Q: The target is a POTRA domain-containing protein from Enterobacterales.

Target sequence: TSFAYGANLRLKVEGLEGQLEKNVRVQLSNITTEEVAPDGRVRARVEKAIKEGLRPLGYYQPTVTFSYQENTPPTRPVLTAKVELG

Starting binder: SEEEAERELEDAIEDIFDQAREEVGDDEEAYIDYLVDLMARLFKRHAGRAEGDDGSGFYFSEAEMRRAIARKAKRHGIVDSEALFRAVRRRAAQ

In silico complex, binder last:
Amino acid sequence: TSFAYGANLRLKVEGLEGQLEKNVRVQLSNITTEEVAPDGRVRARVEKAIKEGLRPLGYYQPTVTFSYQENTPPTRPVLTAKVELG
Amino acid sequence: SEEEAERELEDAIEDIFDQAREEVGDDEEAYIDYLVDLMARLFKRHAGRAEGDDGSGFYFSEAEMRRAIARKAKRHGIVDSEALFRAVRRRAAQ
């Protein structure tokens, strides 16, 4: 139950595999999703985390675009971050 | 000895990487989340905390945990070991 507020939004990342995805996921592990909808603050935090995960691997100007899918409970809504490496 | 305690910590960190991969399989989101959770539980033991910690025969400092994570993270594909350590510390504070 301690994660109930962190389970309000599912975050999906596309365009990354292997080591890139792993390191981005480390940065994303600290983002709480207690907000129920992906407002500008959530998107900015996710974009920042993705960029911080990619920087040590040599990617400094990736492009991140977002799409959002509402779902019927208990299925969580999904925010998708599509990453293009620059 | 101090060297033995550090070795045991490094072994525990390596075991956590292996356990997380075995438990979760190929889902990287779930793998990282479980990994951080397991390491956070280990991190809590360094402070002699009452919750959940009951059987370890060793104690370690935050700095020792940071170094152990740094030594093991790269072989498991985590290049930014400091980011992992911060994630672990933050999870442990929850």

A: All structures and outcomes here are computed predictions about the binding interface, not measurements.

Q: Is V79Y/A87N worth making in the binder? Its loop residue Val79 rests on target Leu57 and has a backbone hydrogen bond to target Asn23, while Ala87 in helix 4 grazes target Val26, Ser29 and Asn30.

A: Probably not; binding is predicted to fall sharply, and no reliable pose emerges. Tyrosine may be too bulky for the loop's niche, though either edit could be responsible.

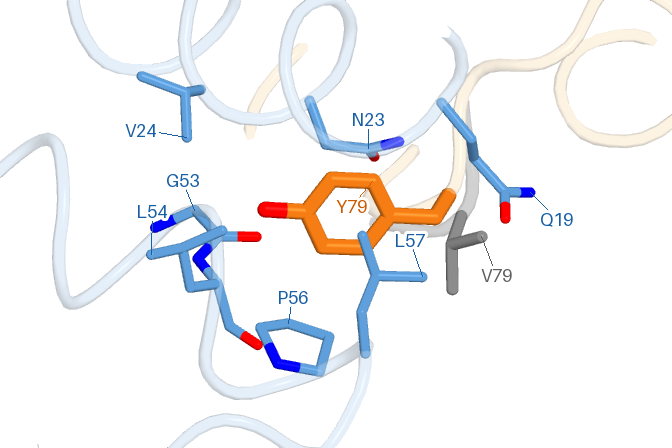
V79Y overlaid on the starting pose near target Asn23, Pro56 and Leu57, with the old side chain gray, the new orange and target residues blue. In every panel, a dashed line is a polar contact in that particular model; the text follows the consensus of the predictions, so the two can differ.

Q: How does I32L/V79K stack up against the template, meaning the best design so far? Besides Val79, it changes Ile32 in helix 2, which lies against target Lys22, Arg25 and Val26.

A: Far behind in predicted binding, with no dependable placement. Lysine would bring a charge beside target Leu57, which plausibly prefers a nonpolar partner.

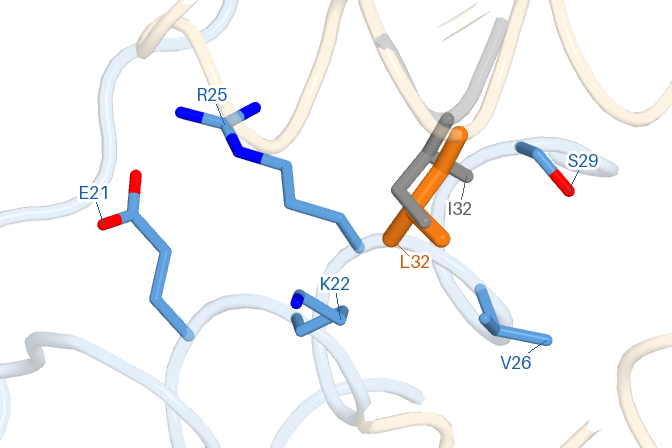
I32L overlaid on the template pose near target Lys22, Arg25 and Val26.

Q: Is I78V/R91F predicted to be an improvement? Loop residue Ile78 touches target Lys22 and Val26, and Arg91 in helix 4 just reaches target Ser29.

A: No, it is a large predicted step backward, and the pose becomes uncertain. Valine is one carbon smaller and might leave a gap over target Val26, but its effect is not isolated.

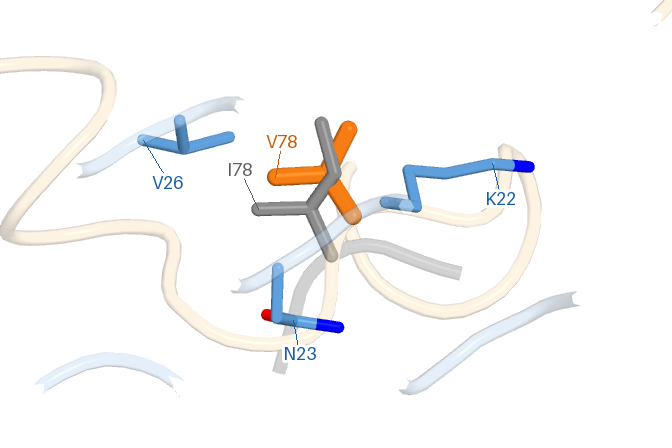
I78V overlaid on the template pose near target Lys22, Asn23 and Val26.

Q: Would I32Y/L84W be worthwhile? Binder Ile32 and Leu84, the latter in helix 4, both press on target Val26.

A: Probably not; a steep loss of binding is expected. The binder finds no convincing position, perhaps because two large aromatic rings crowd a patch that fits smaller aliphatic side chains.

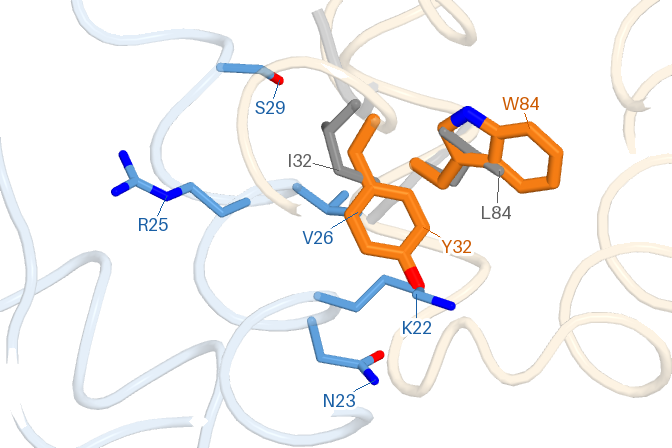
I32Y/L84W overlaid on the template pose near target Lys22, Arg25 and Val26.

Q: How does E29D/L84F compare with the template? Glu29 in helix 2 leans on target Arg25 and forms a salt bridge with it, while Leu84 covers target Val26.

A: Far behind, by prediction. Binder Asp29 keeps both interactions and adds a bridge to target Arg10, Phe84 still meets target Val26, and Arg91 gains a hydrogen bond to the backbone of target Ser29. However, binder Tyr31 leaves target Lys22, and binder His76 and Gly77 lose their backbone hydrogen bonds to target Lys22 and Asn23. Those losses seem to outweigh the gains.

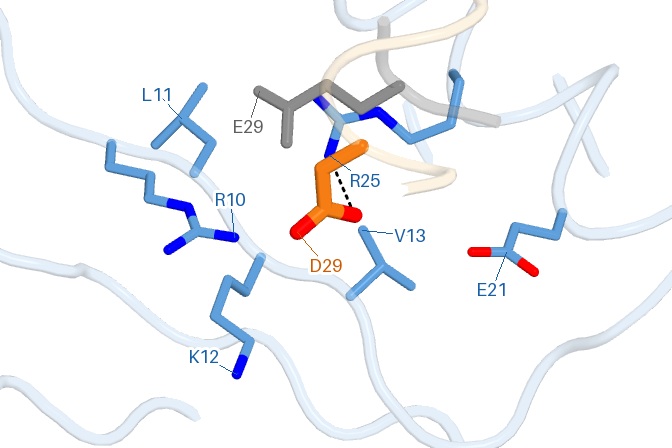
E29D with target Arg10, Glu21 and Arg25.

Q: Does A30D/V79K improve on the template? Ala30 in helix 2 has no lasting target contact, whereas Val79 sits on target Leu57.

A: No, predicted binding is much weaker, without a trustworthy pose. V79K recurs here, which casts suspicion on the lysine without proving it responsible.

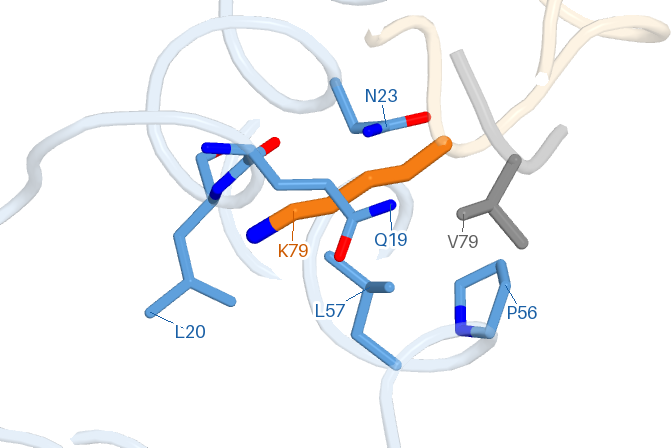
V79K overlaid on the template pose near target Asn23, Pro56 and Leu57.

Q: What about L84R/A87V in helix 4, where Leu84 contacts target Val26 and Ala87 only brushes it? Worth it?

A: Probably not; modelled binding drops heavily and no clear arrangement appears. Arginine may be costly to bury against a hydrophobic side chain, and valine could crowd the place of a small alanine.

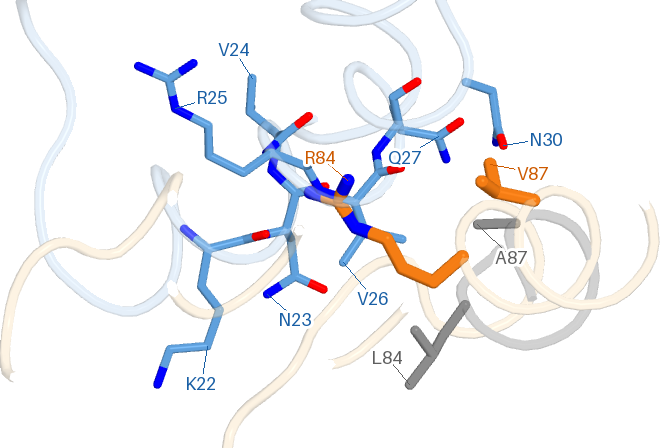
L84R/A87V overlaid on the template pose near target Val26, Gln27 and Asn30.

Q: Where does E23D/V79S stand against the template? Binder Glu23 in helix 1 makes no regular contact, and Val79 meets target Asn23 and Leu57.

A: Far behind in the prediction, with its placement unresolved. Serine could still make a backbone hydrogen bond, but its small polar side chain probably covers target Leu57 poorly.

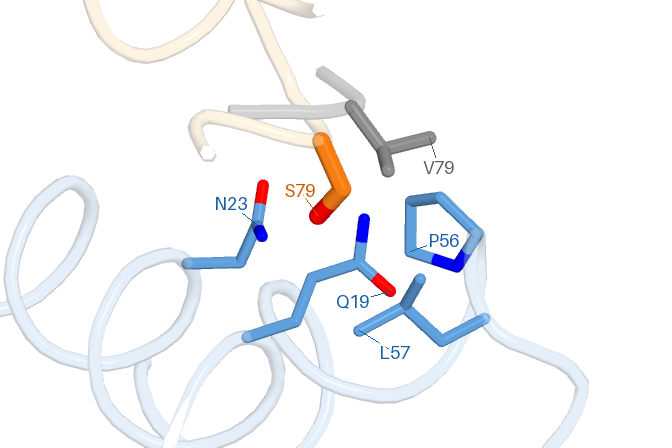
V79S overlaid on the template pose near target Asn23, Pro56 and Leu57.

Q: Is V36Q/V79S an improvement? It pairs the same loop edit with one at Val36 in helix 2, which skims target Ser29.

A: No, a large step backward is predicted, again with no settled pose. Tyrosine, lysine and serine at binder position 79 all accompany heavy losses, suggesting a need for a compact hydrophobic residue, although none appears alone.

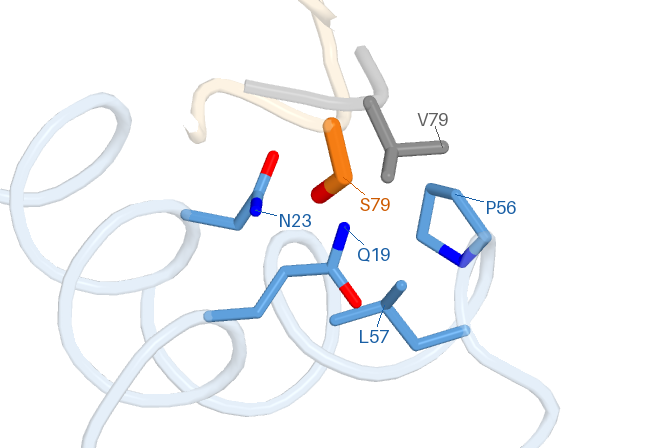
V79S overlaid on the template pose near target Gln19, Asn23 and Leu57.

Q: Is I32L/L84I worth trying? Both original binder residues touch target Val26, and each becomes its isomer.

A: Probably not; binding is predicted to fall a long way, and the pose is unreliable. Size and hydrophobicity hardly change, so the position of the side-chain branch likely matters at one or both sites.

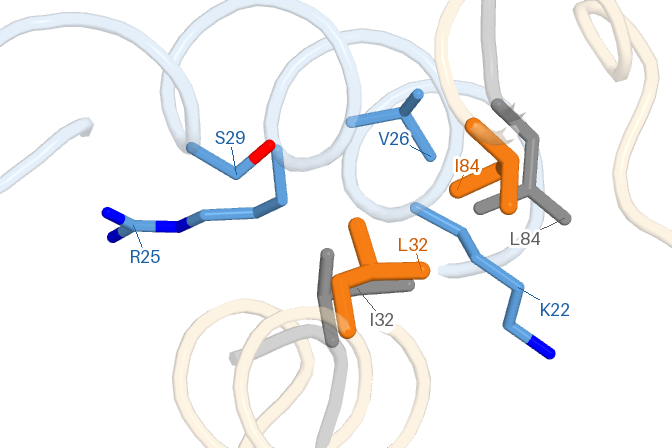
I32L/L84I overlaid on the template pose near target Lys22, Arg25 and Val26.

Q: How does I32L/R90S measure up? Ile32 spans target Lys22, Arg25 and Val26, and Arg90 in helix 4 lies against target Asn30.

A: Far behind the template in computed binding, with no credible pose. Every variant containing I32L fares badly, hinting that isoleucine's shape matters, though serine may also be too short to reach target Asn30.

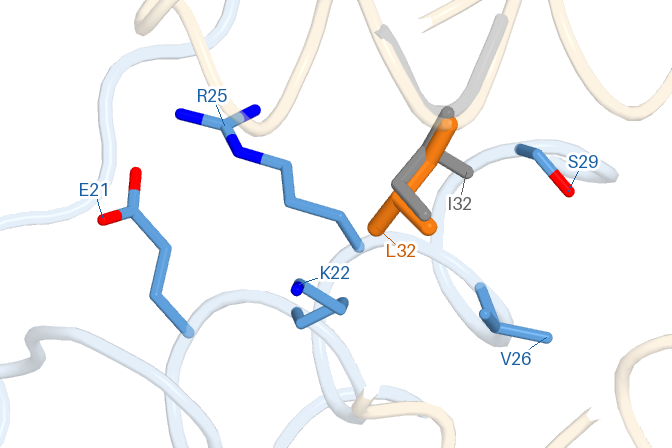
I32L overlaid on the template pose near target Lys22, Val26 and Ser29.

Q: Would D80E/L84I improve matters? Loop residue Asp80 touches target Pro56 and has a backbone hydrogen bond to target Asn23, while Leu84 meets target Val26.

A: No, the prediction is much worse and leaves the binder's position in doubt. Both edits conserve chemistry, so the longer acid or the shifted branch may disturb a close fit.

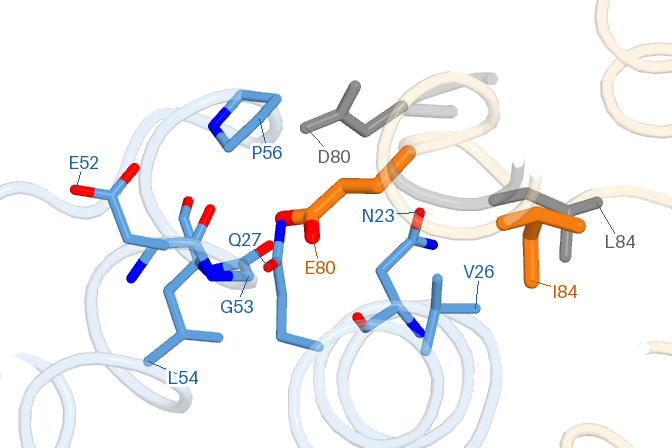
D80E/L84I overlaid on the template pose near target Asn23, Val26 and Pro56.

Q: Is V36I/E64Q worth making? Val36 lightly touches target Ser29, and Glu64 in helix 3 has no lasting contact.

A: Probably, yes. A gain in binding is predicted, and this variant becomes the template. Binder Ile36 still only grazes target Ser29, and Gln64 stays out of steady contact, so the contacts do not explain the gain.

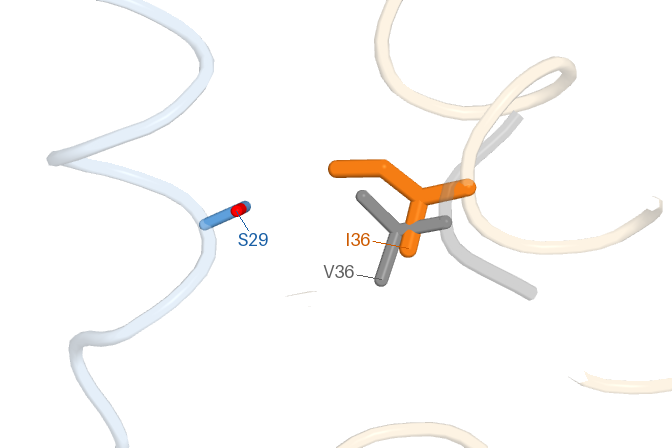
V36I beside target Ser29.

Q: How does E28D/E29Y stack up against this template? In its helix 2, Glu28 touches target Glu21 and Lys22, while Glu29 touches target Phe3 and Arg25, forming a salt bridge with the latter.

A: Far behind it in predicted binding. Binder Asp28 gains a salt bridge to target Lys22 but sits near the like-charged target Glu21. Binder Tyr29 still rests on target Arg25, without the bridge or the Phe3 contact. Poorer charge matching may contribute.

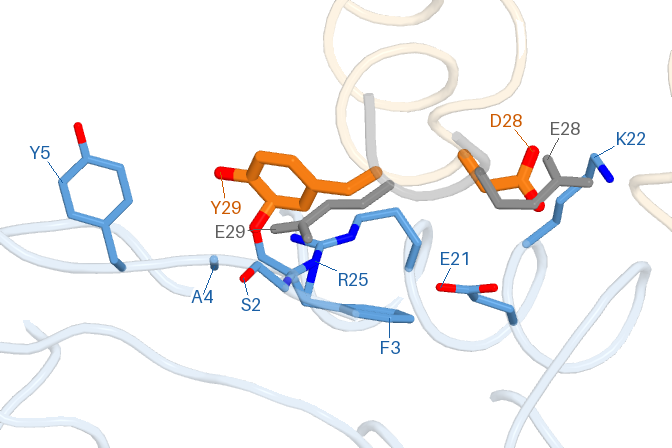
E28D/E29Y with target Phe3, Glu21, Lys22 and Arg25.

Q: Is I78M/R90Q an improvement? In the template, Ile78 contacts target Val26 and Arg90 contacts target Asn30.

A: No, a large setback is predicted. Binder Met78 reaches target Lys22 and Val26, Gln90 stays on target Asn30, and Arg91 adds a hydrogen bond there. Yet binder Gly77 loses its backbone hydrogen bond to target Asn23, so the loop may be seated less well.

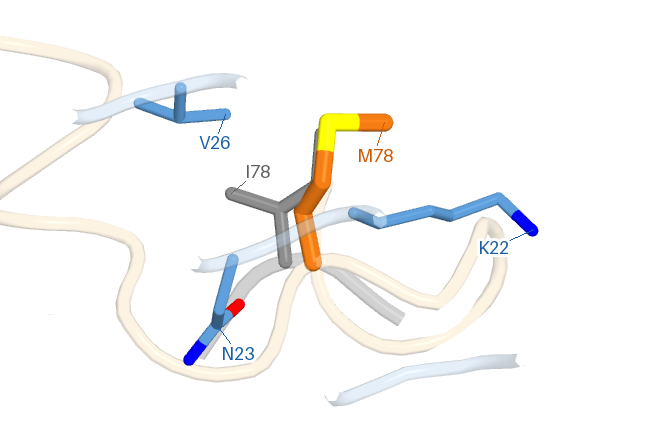
I78M with target Lys22, Asn23 and Val26.

Q: Would E29R/A30Q pay off? Glu29 touches target Phe3 and pairs with target Arg25, while Ala30 has no regular partner.

A: Probably not; binding is expected to weaken greatly. Binder Arg29 lies against target Arg25 but loses the salt bridge and the Phe3 contact, and binder Gln30 adds no steady contact. Replacing an attraction with neighboring positive charges is a plausible cause.

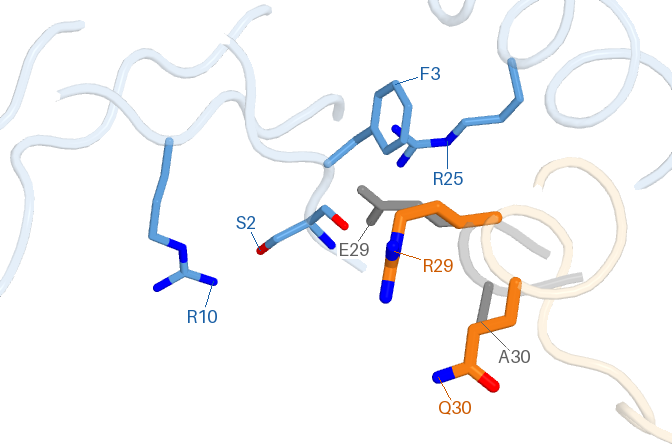
E29R/A30Q with target Phe3, Arg10 and Arg25.

Q: Where does E28Y/R90Y land relative to the template? Glu28 rests on target Glu21 and Lys22, and Arg90 on target Asn30.

A: Far behind, according to the prediction. With no dependable pose the cause is unclear, but rigid rings may fit these polar sites less well than flexible charged side chains.

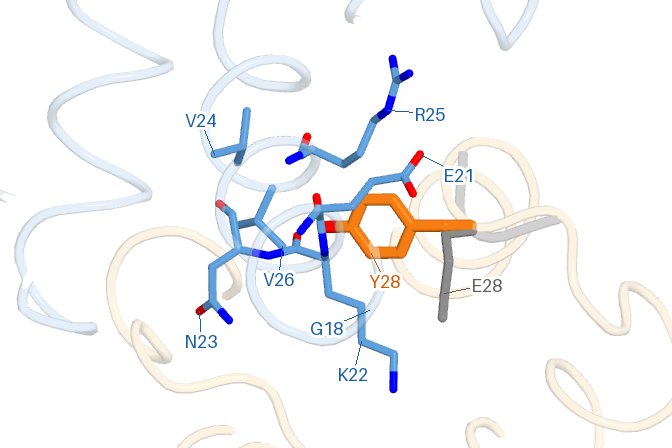
E28Y overlaid on the template pose near target Gly18, Glu21 and Lys22.

Q: Does E28D/D33R improve on the template? Glu28 meets target Glu21 and Lys22, and Asp33, also in helix 2, has no stable contact.

A: No, it is a predicted step backward. Binder Asp28 touches both residues and bridges to target Lys22, but its charge lies close to target Glu21. Binder Arg33 finds no steady partner, and Glu29 loses its bridge to target Arg25. As before, the shorter acid may bring repulsion along with attraction.

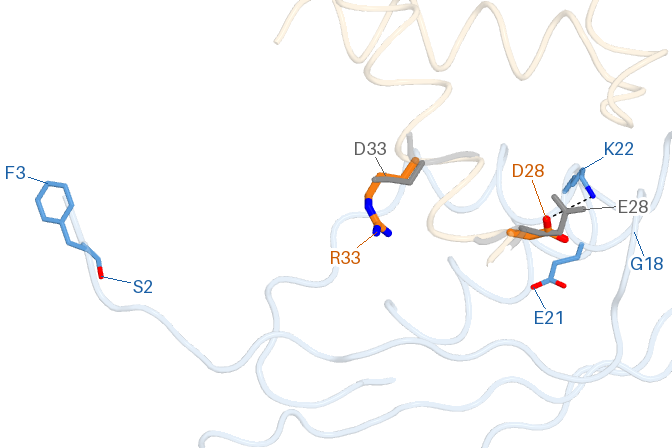
E28D/D33R with target Phe3, Glu21 and Lys22.

Q: Is V24A/D27S worth it? Neither binder Val24 in helix 1 nor Asp27 in the following loop keeps contact with the target.

A: Probably, yes. Stronger binding is predicted, and both edits join the template. Neither new residue holds a target contact, but binder Ala83 in helix 4 gains a backbone hydrogen bond to target Asn30. The effect may be indirect, through how the helices settle, and cannot be assigned to either edit.

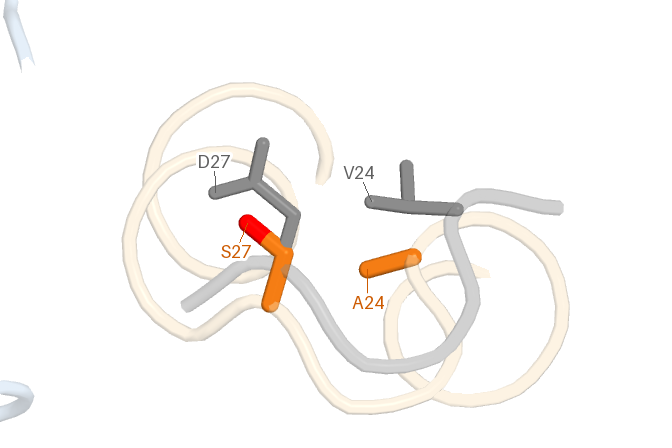
V24A/D27S, with no target residue near enough to draw.

Q: Which design is best overall?

A: The one carrying V24A/D27S/V36I/E64Q, which has a confidently modelled interface and is predicted to bind far better than the start.

Final binder: SEEEAERELEDAIEDIFDQAREEAGDSEEAYIDYLIDLMARLFKRHAGRAEGDDGSGFYFSEAQMRRAIARKAKRHGIVDSEALFRAVRRRAAQ

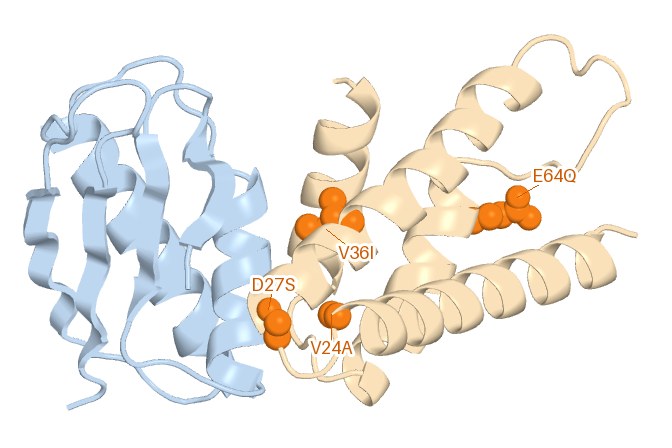
The whole final complex, with the target pale blue, the binder pale orange and the side chains changed by V24A/D27S/V36I/E64Q as orange spheres.

Q: What does this target want from a binder?

A: The predictions favor closely fitted aliphatic side chains: binder Ile32 and Ile78 against target Lys22 and Val26, and binder Val79 against target Pro56 and Leu57, with Leu84 retained. They also favor keeping binder Tyr31 on target Lys22, and the backbone hydrogen bonds from binder His76 to target Lys22 and from Gly77 and Val79 to target Asn23.

Around that center, they favor glutamate at binder positions 28 and 29, although Glu29 touches target Arg25 without a salt bridge in the final model. There, binder Asp80 hydrogen-bonds to target Gln27, the small Ala83 and Ala87 make backbone hydrogen bonds to target Asn30, and the long Arg90 reaches target Asn30 and Thr32.

Because the edits come in pairs, these preferences are inferences. The predicted gains come from positions with little or no target contact. The predictions disfavor adding bulk, charge or polarity to the hydrophobic center, changing its branching, or trading the loop's backbone hydrogen bonds for new contacts at the rim.